The target is the Activator of Hsp90 ATPase homologue 1/2-like C-terminal domain-containing protein from Chloroflexota.

Target sequence: MPSIHINAPTEQVFEAMCDLTRHAKWAAHDISIEASQEGPPAVGSTYASSHQGKTPDQLTVTEMRPNERFSFRSVMANKWELDFTMTVSQQVEGTLVTRGGKVTKIPLLMAPMKLLVAMASGGPEKKFLNNMKAELEAPAG

Starting minibinder: GDETIEVEVPFPYNAPDDVANSPEFRRAFRAVVAEIAARAPGMSEDEAYDEVNEILGIFLPDD

This is the structural model for those sequences.
Amino acid sequence: MPSIHINAPTEQVFEAMCDLTRHAKWAAHDISIEASQEGPPAVGSTYASSHQGKTPDQLTVTEMRPNERFSFRSVMANKWELDFTMTVSQQVEGTLVTRGGKVTKIPLLMAPMKLLVAMASGGPEKKFLNNMKAELEAPAG
Amino acid sequence: GDETIEVEVPFPYNAPDDVANSPEFRRAFRAVVAEIAARAPGMSEDEAYDEVNEILGIFLPDD
Repeated sequence: MPSIHINAPTEQVFEAMCDLTRHAKWAAHDISIEASQEGPPAVGSTYASSHQGKTPDQLTVTEMRPNERFSFRSVMANKWELDFTMTVSQQVEGTLVTRGGKVTKIPLLMAPMKLLVAMASGGPEKKFLNNMKAELEAPAG
Repeated sequence: GDETIEVEVPFPYNAPDDVANSPEFRRAFRAVVAEIAARAPGMSEDEAYDEVNEILGIFLPDD
């Protein structure tokens, strides 16, 4: 599971982490993420995640444990479902952040894809964490 | 038709970012494309290729 050290207070890191619209800045691919409701993020909050010219994925917050854990599910138009979990933990200095995921549902005809998914890299997850670190460690002014 | 199955496949994170260029990955890719095309009525290998490649974009860096 990819992890990174971010030299920022855990509460600040978690506040950023639980805002799915900010994930668009960190994502390895060009995407936009728009909230489907107003108000602060909570379990059950929904978002639309779009690639240019494609039907959006539907994101739902599934777990939010303050200053510890944030999880969401992505339901794609092609019927794939993915679960993502991020954690934070206080270190002597800064915060250890983890980001992982799993595939939870696929079309039956796509079952052979499990072989390729198991061989794929963690590149997008690692890039996400590096981009998040770069933003949160940037000087405030 | 459009039946789905529940699975439990953790995202991998140990492979190098250029894993898609390896002979092993390319062989597996071709085998998976062929298998999907053989199972799906009316789907060509080219169409199966495109479906597989689009999904892999989730797990591989952009070029």

Every structure and binding outcome here is a computed prediction, with nothing measured in an assay.

## Trial 1: positions 13, 29 and 58

Is the binder helped, harmed or unaffected by proline in place of Tyr13 and tyrosine in place of both Phe29 and Ile58? It is predicted to be about unaffected, so the starting design remains the baseline. Loop residue Pro13 keeps the target's Met1 but loses its Pro2 and a hydrogen bond to its Lys126. In the helices, Tyr29 still meets target Leu116, while Tyr58 keeps target Met76 and lets go of Leu82.

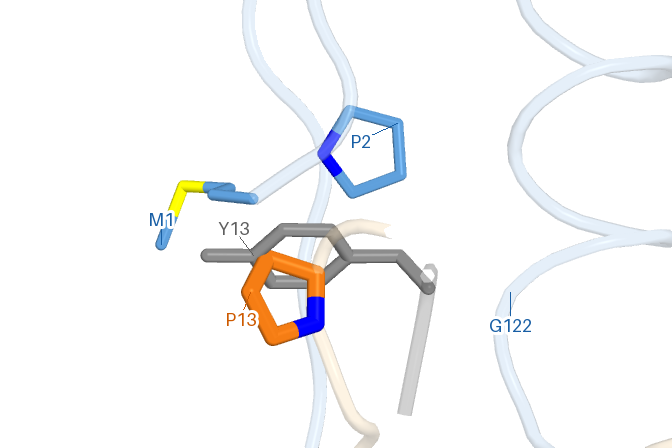
Proline in place of Tyr13 near target Met1, Pro2 and Gly122, with the old side chain gray, the new one orange and the target's residues blue. Each close-up shows one of several predicted models, with close polar atoms joined by dashes; the text goes by what most predictions agree on, which may be fewer bonds.

## Trial 2: positions 11 and 13

Do serine in place of Phe11 and glutamate in place of Tyr13 improve binding, or are they a liability? They are a predicted liability. Ser11 preserves the loop's backbone hydrogen bond to target Gly101, but gives up the ring's packing against target Leu82, Phe84 and Val103. Glu13 finds no lasting partner. Since proline was tolerated there, losing Phe11 is the likelier cause.

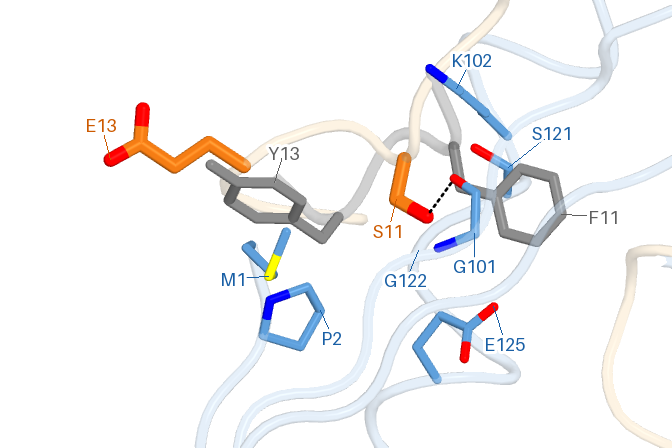
Serine in place of Phe11 and glutamate in place of Tyr13, near target Met1, Gly101, Lys102 and Glu125.

## Trial 3: positions 54 and 61

How does a binder with valine in place of Glu54 and alanine in place of Pro61 fare against the baseline? It fares worse in the prediction. Valine cannot continue the second helix's salt bridge to target Lys54, a plausible cost. Position 61 only grazes the target before and after.

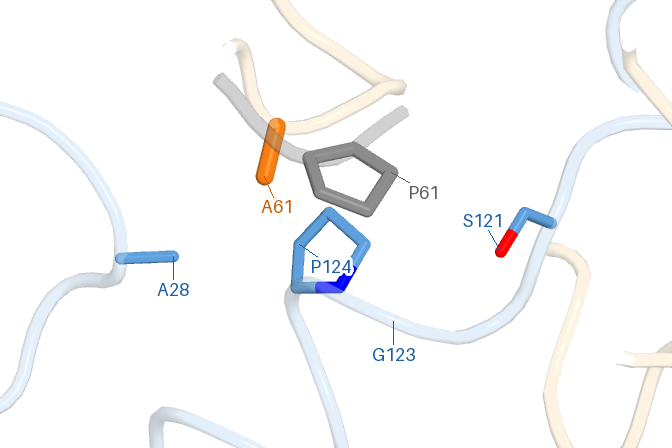
Alanine in place of Pro61, near target Ala28, Ser121, Gly123 and Pro124.

## Trial 4: positions 24, 32 and 60

What happens with aspartate in place of Glu24 and phenylalanine in place of both Val32 and Leu60? Predicted binding gets much weaker. Val32, in the first helix, nestles against target Pro112, Met113 and Leu116; the ring loses Leu116, perhaps because it is too bulky to fit. Phe60 adds target Met119 to its contact with Ala120, and Asp24 loses only a faint touch on that methionine.

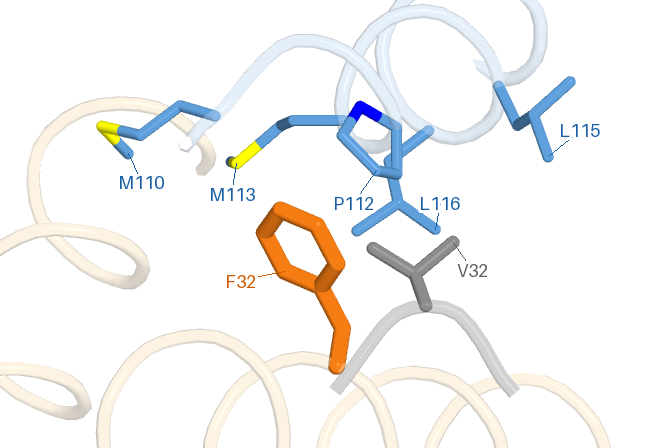
Phenylalanine in place of Val32, near target Pro112, Met113 and Leu116.

## Trial 5: positions 24, 32 and 36

Would you call aspartate in place of Glu24, alanine in place of Val32 and valine in place of Ile36 beneficial, detrimental or neutral? Detrimental, by prediction. Ala32 reaches only target Pro112, whereas Val36 keeps its neighbors and adds target Leu109. Asp24 stays marginal. Position 32 may need a medium-sized side chain.

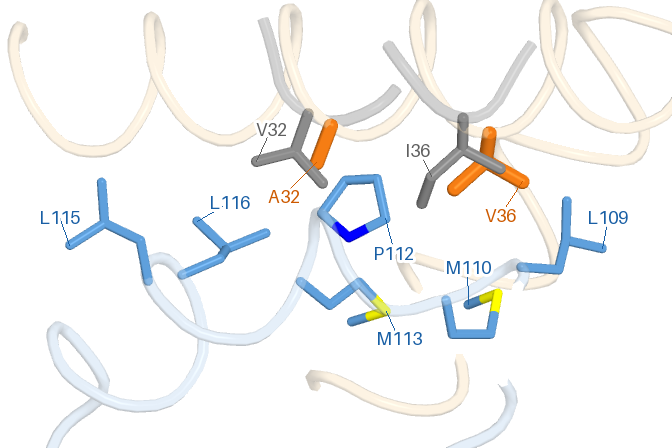
Valine in place of Ile36 and alanine in place of Val32, near target Leu109, Pro112, Met113 and Leu116.

## Trial 6: positions 7, 8 and 29

Are arginine in place of Val7, lysine in place of Glu8 and asparagine in place of Phe29 an asset or a liability? A liability, as modelled. Arg7 retains the backbone bond to target Thr104, but loses packing on target Val103 and brings positive charge near Lys114. Lys8 forfeits the salt bridge to target Lys102, while Asn29 still touches target Leu116. This lysine-rich edge probably disfavors more positive charge.

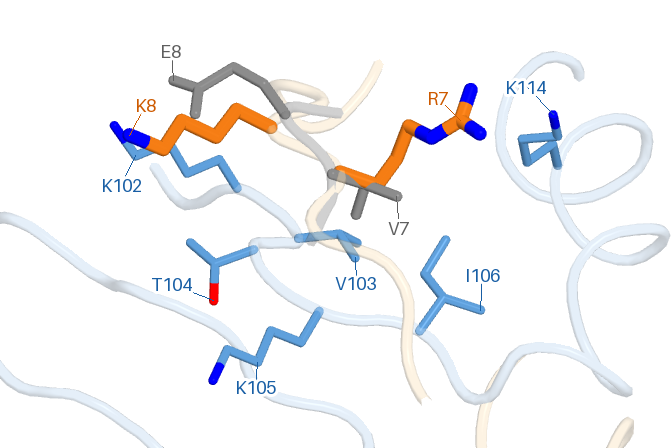
Arginine in place of Val7 and lysine in place of Glu8, near target Lys102, Val103, Thr104 and Lys114.

## Trial 7: positions 51, 57 and 58

How does the binder fare with leucine in place of Glu51, proline in place of Gly57 and tyrosine in place of Ile58? It is predicted to fare better, and becomes the baseline. Leu51 offers target Met110 a hydrophobic partner instead of a charged one. Pro57 keeps the backbone bond to target His29, and Tyr58 stays on target Met76 while trading Leu82 for a hydrogen bond to Asp57. Any of these could contribute, though Tyr58 also appeared in the neutral first trial.

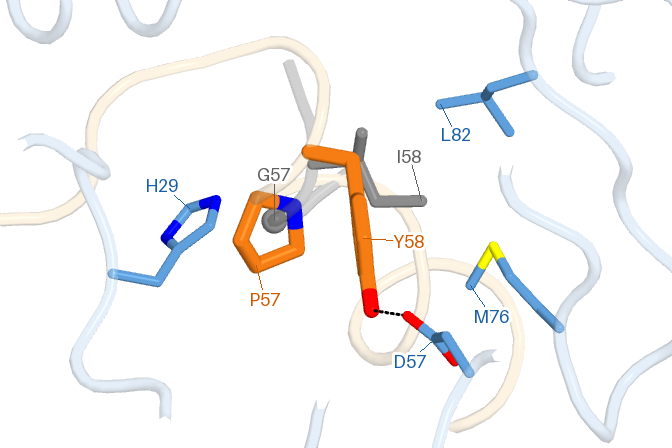
Tyrosine in place of Ile58 and proline in place of Gly57, near target His29, Asp57, Met76 and Leu82.

## Trial 8: positions 39 and 61

What happens with leucine in place of both Arg39 and Pro61? Very little changes in predicted binding, and the baseline stays. Each leucine inherits the old contacts: target Pro112 for position 39, and target Gly123 and Pro124 for position 61.

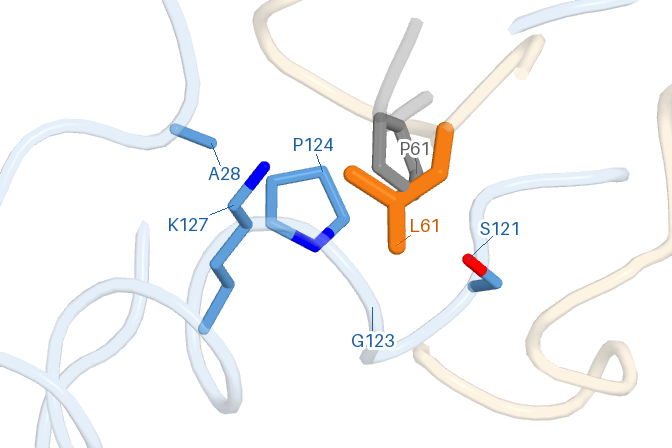
Leucine in place of Pro61, near target Gly123 and Pro124.

## Trial 9: positions 3 and 13

Which label suits phenylalanine in place of Glu3 with valine in place of Tyr13: beneficial, detrimental or neutral? Neutral is the prediction, and neither is kept. Phe3 preserves the packing and backbone bond with target Leu108. Val13 holds only target Met1, shedding a hydrogen bond to target Gly101 and packing on Pro2, Gly100, Gly122 and Glu125. The contacts do not explain why this costs so little.

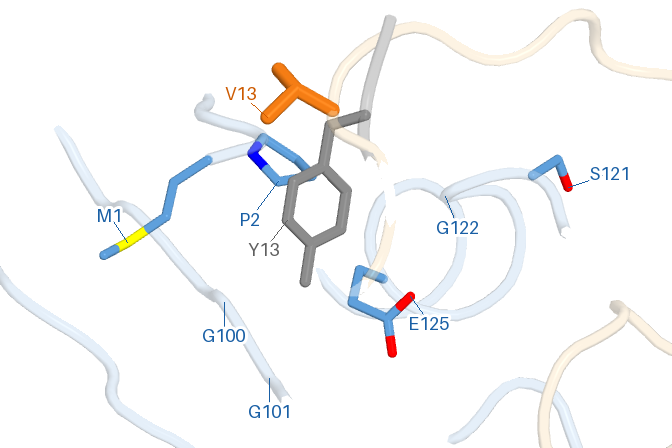
Valine in place of Tyr13, near target Met1, Gly101, Gly122 and Glu125.

## Trial 10: positions 8 and 15

Do serine in place of Glu8 and threonine in place of Ala15 help or hinder? Neither, in the model, so the baseline stands. Thr15 shifts its packing from target Ser121 to Ala120. Ser8 loses the salt bridge to target Lys102, suggesting that this pairing is dispensable.

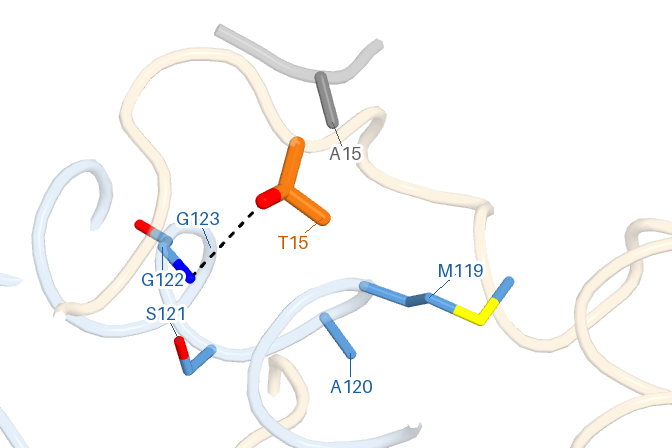
Threonine in place of Ala15, near target Ala120 and Ser121.

## Trial 11: positions 12, 60 and 61

How do asparagine in place of Pro12, valine in place of Leu60 and leucine in place of Pro61 compare with the baseline? They are predicted to fare about equally, and are set aside. Asn12 exchanges packing on target Ala118 for a hydrogen bond to its backbone. The shorter Val60 only brushes target Ala120, while Leu61 extends to target Lys127. Gains and losses may cancel.

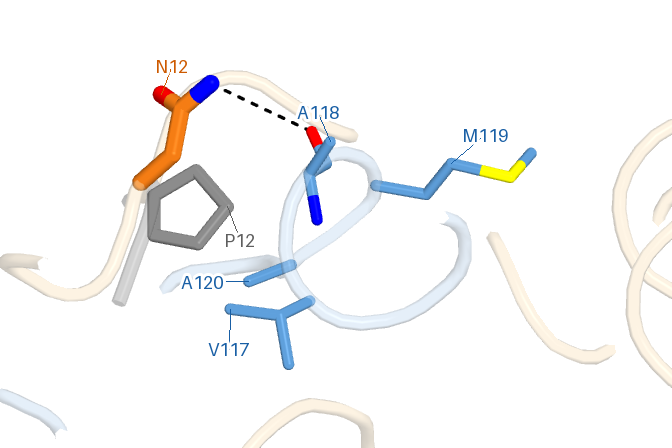
Asparagine in place of Pro12, near target Val117, Ala118 and Ala120.

## Trial 12: positions 9, 13 and 55

What follows from glutamine in place of Val9, lysine in place of Tyr13 and leucine in place of Ile55? Computed binding weakens. Gln9 keeps the backbone bond to target Val103 but sets a polar group against target Val117. Lys13 retains only target Met1. Leu55 stays on target Trp80 while swapping Met76 for Met113, so shape may matter here even between isomers.

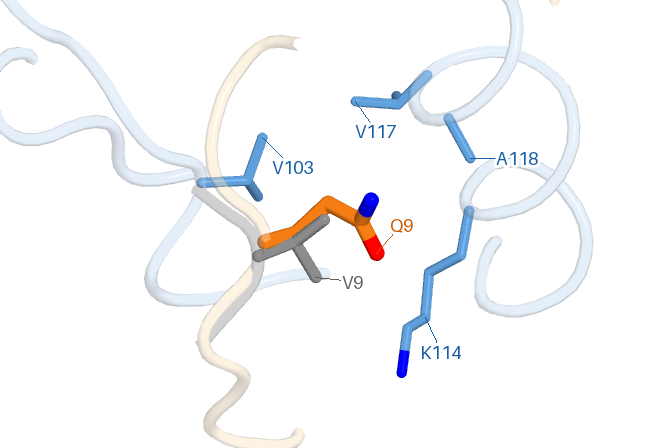
Glutamine in place of Val9, near target Val103, Lys114 and Val117.

## Trial 13: positions 52 and 60

Is isoleucine in place of both Val52 and Leu60 beneficial, detrimental or neutral? Beneficial, by prediction, and this becomes the baseline. The partners are unchanged: target Met113 for position 52 and target Ala120 for position 60. Elsewhere, binder Ile55 gains target Leu82, and binder Tyr13 forms a hydrogen bond to target Glu125. A snugger hydrophobic fit is plausible, though neither mutation is tested alone.

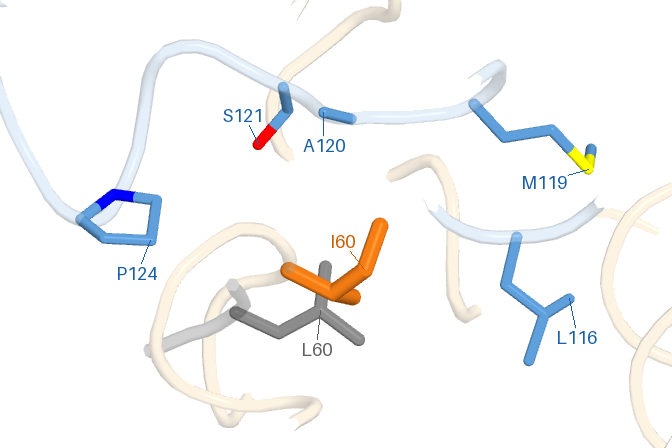
Isoleucine in place of Leu60, near target Leu116, Met119 and Ala120.

## Trial 14: positions 32 and 55

Do aspartate in place of Val32 and glutamate in place of Ile55 strengthen binding or undermine it? They severely undermine predicted binding. Asp32 loses target Leu115 and puts a charge against Pro112, Met113 and Leu116. Glu55 abandons target Met76, Trp80 and Leu82 for Asn78, and the binder shifts on the target. Both hydrophobic patches probably resist a carboxylate, which is costly to pull out of water.

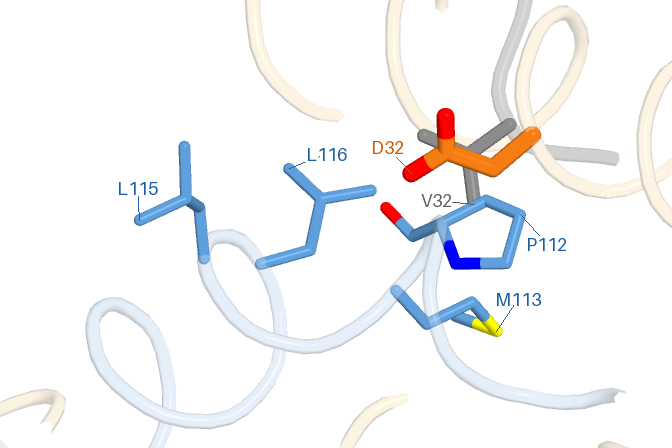
Aspartate in place of Val32, near target Pro112, Met113, Leu115 and Leu116.

## Trial 15: positions 12 and 55

How does the binder fare with glutamine in place of Pro12 and proline in place of Ile55? Far worse, the model predicts. Gln12 trades target Ala120 for Met119 and adds hydrogen bonding to Ser121. Pro55 keeps target Trp80 and picks up Met110, but loses Met76 and Leu82; it may also distort its helix. Since asparagine was tolerated at position 12, suspicion falls on Pro55.

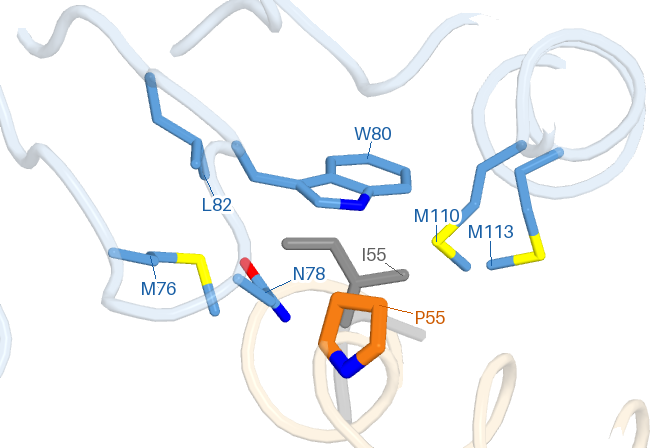
Proline in place of Ile55, near target Met76, Trp80, Leu82 and Met110.

## Trial 16: positions 13, 29 and 51

What happens with proline in place of Tyr13, tyrosine in place of Phe29 and arginine in place of Leu51? Binding is expected to weaken. Pro13 loses the hydrogen bonds to target Gly101 and Glu125, Tyr29 sits more firmly on target Leu116, and Arg51 returns a charge beside target Met110. The first two mutations were tolerated in trial 1, which points toward arginine, although Tyr13 now has different contacts to lose.

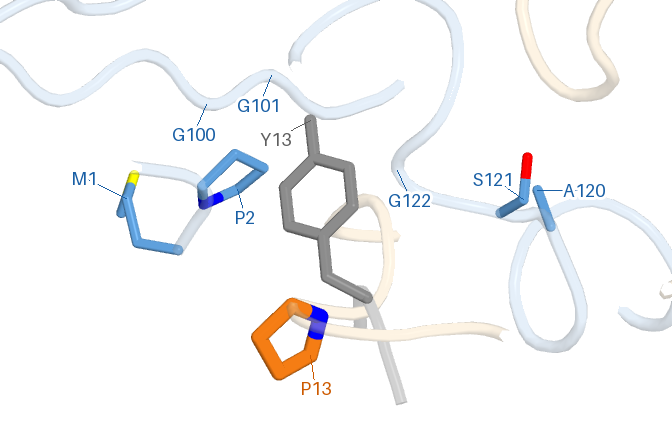
Proline in place of Tyr13, near target Met1, Pro2, Gly101 and Gly122.

## Trial 17: positions 4 and 55

Are glutamine in place of Thr4 and phenylalanine in place of Ile55 beneficial, detrimental or neutral? Strongly detrimental, as computed. In the binder's strand, Gln4 gains a hydrogen bond to the backbone of target Lys79 but loses target Lys105 and Pro107. Phe55 keeps target Met76 and Trp80 yet misses Leu82, again suggesting that being hydrophobic is not enough there.

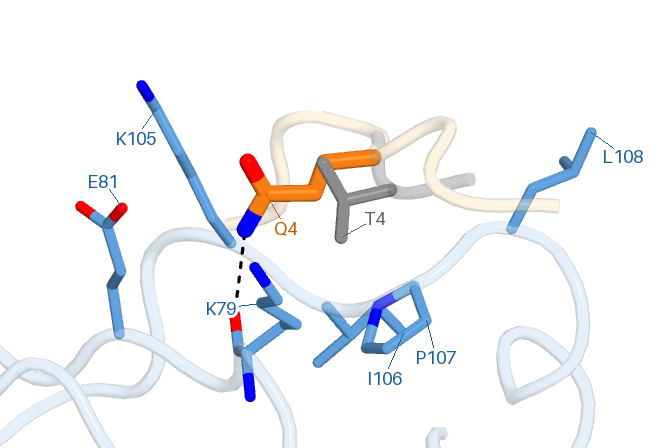
Glutamine in place of Thr4, near target Lys79, Lys105, Ile106 and Pro107.

## What the target wants

The best design comes from trial 13 and carries Leu51, Ile52, Pro57, Tyr58 and Ile60. It is predicted to bind far better than the starting design, with a confidently modelled interface.

Final sequence: GDETIEVEVPFPYNAPDDVANSPEFRRAFRAVVAEIAARAPGMSEDEAYDLINEILPYFIPDD

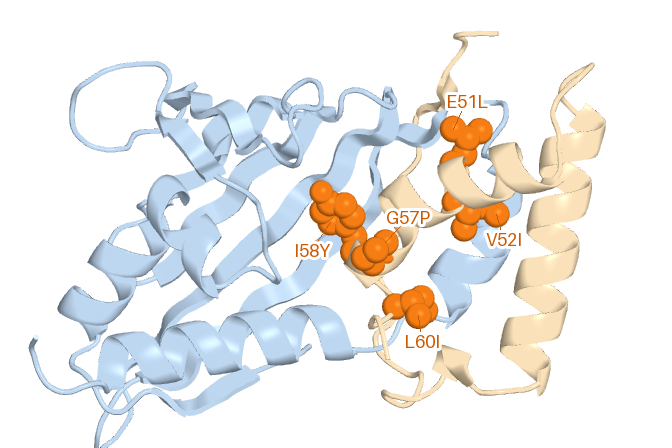
The final complex, with the target pale blue, the binder pale orange and the side chains that differ from the start as orange spheres.

The predictions favor an extended binder segment, positions 3 to 11, whose backbone pairs with the target from Gly101 to Leu108. Along it, they favor valine at 7 and 9 and an aromatic ring at 11, against target Val103 and Val117.

On the binder's helices, they favor well-fitted aliphatic side chains: Val32 against target Pro112, Met113 and Leu116, and Ile55 against target Met76, Trp80 and Leu82. Every variant that changes either position does worse, though always alongside other mutations. Binder Leu51, Ile52 and Ile60 extend this hydrophobic cover to target Met110, Met113 and Ala120, and Tyr58 joins Ile55 on target Met76 and Leu82.

Binder positions 3, 8, 12, 15, 39 and 61 tolerate some change, as does 13 in earlier baselines. The predictions argue against charge on the hydrophobic patches, positive residues beside target Lys102 and Lys114, removing the ring at 11, and altering size or shape at 32 and 55.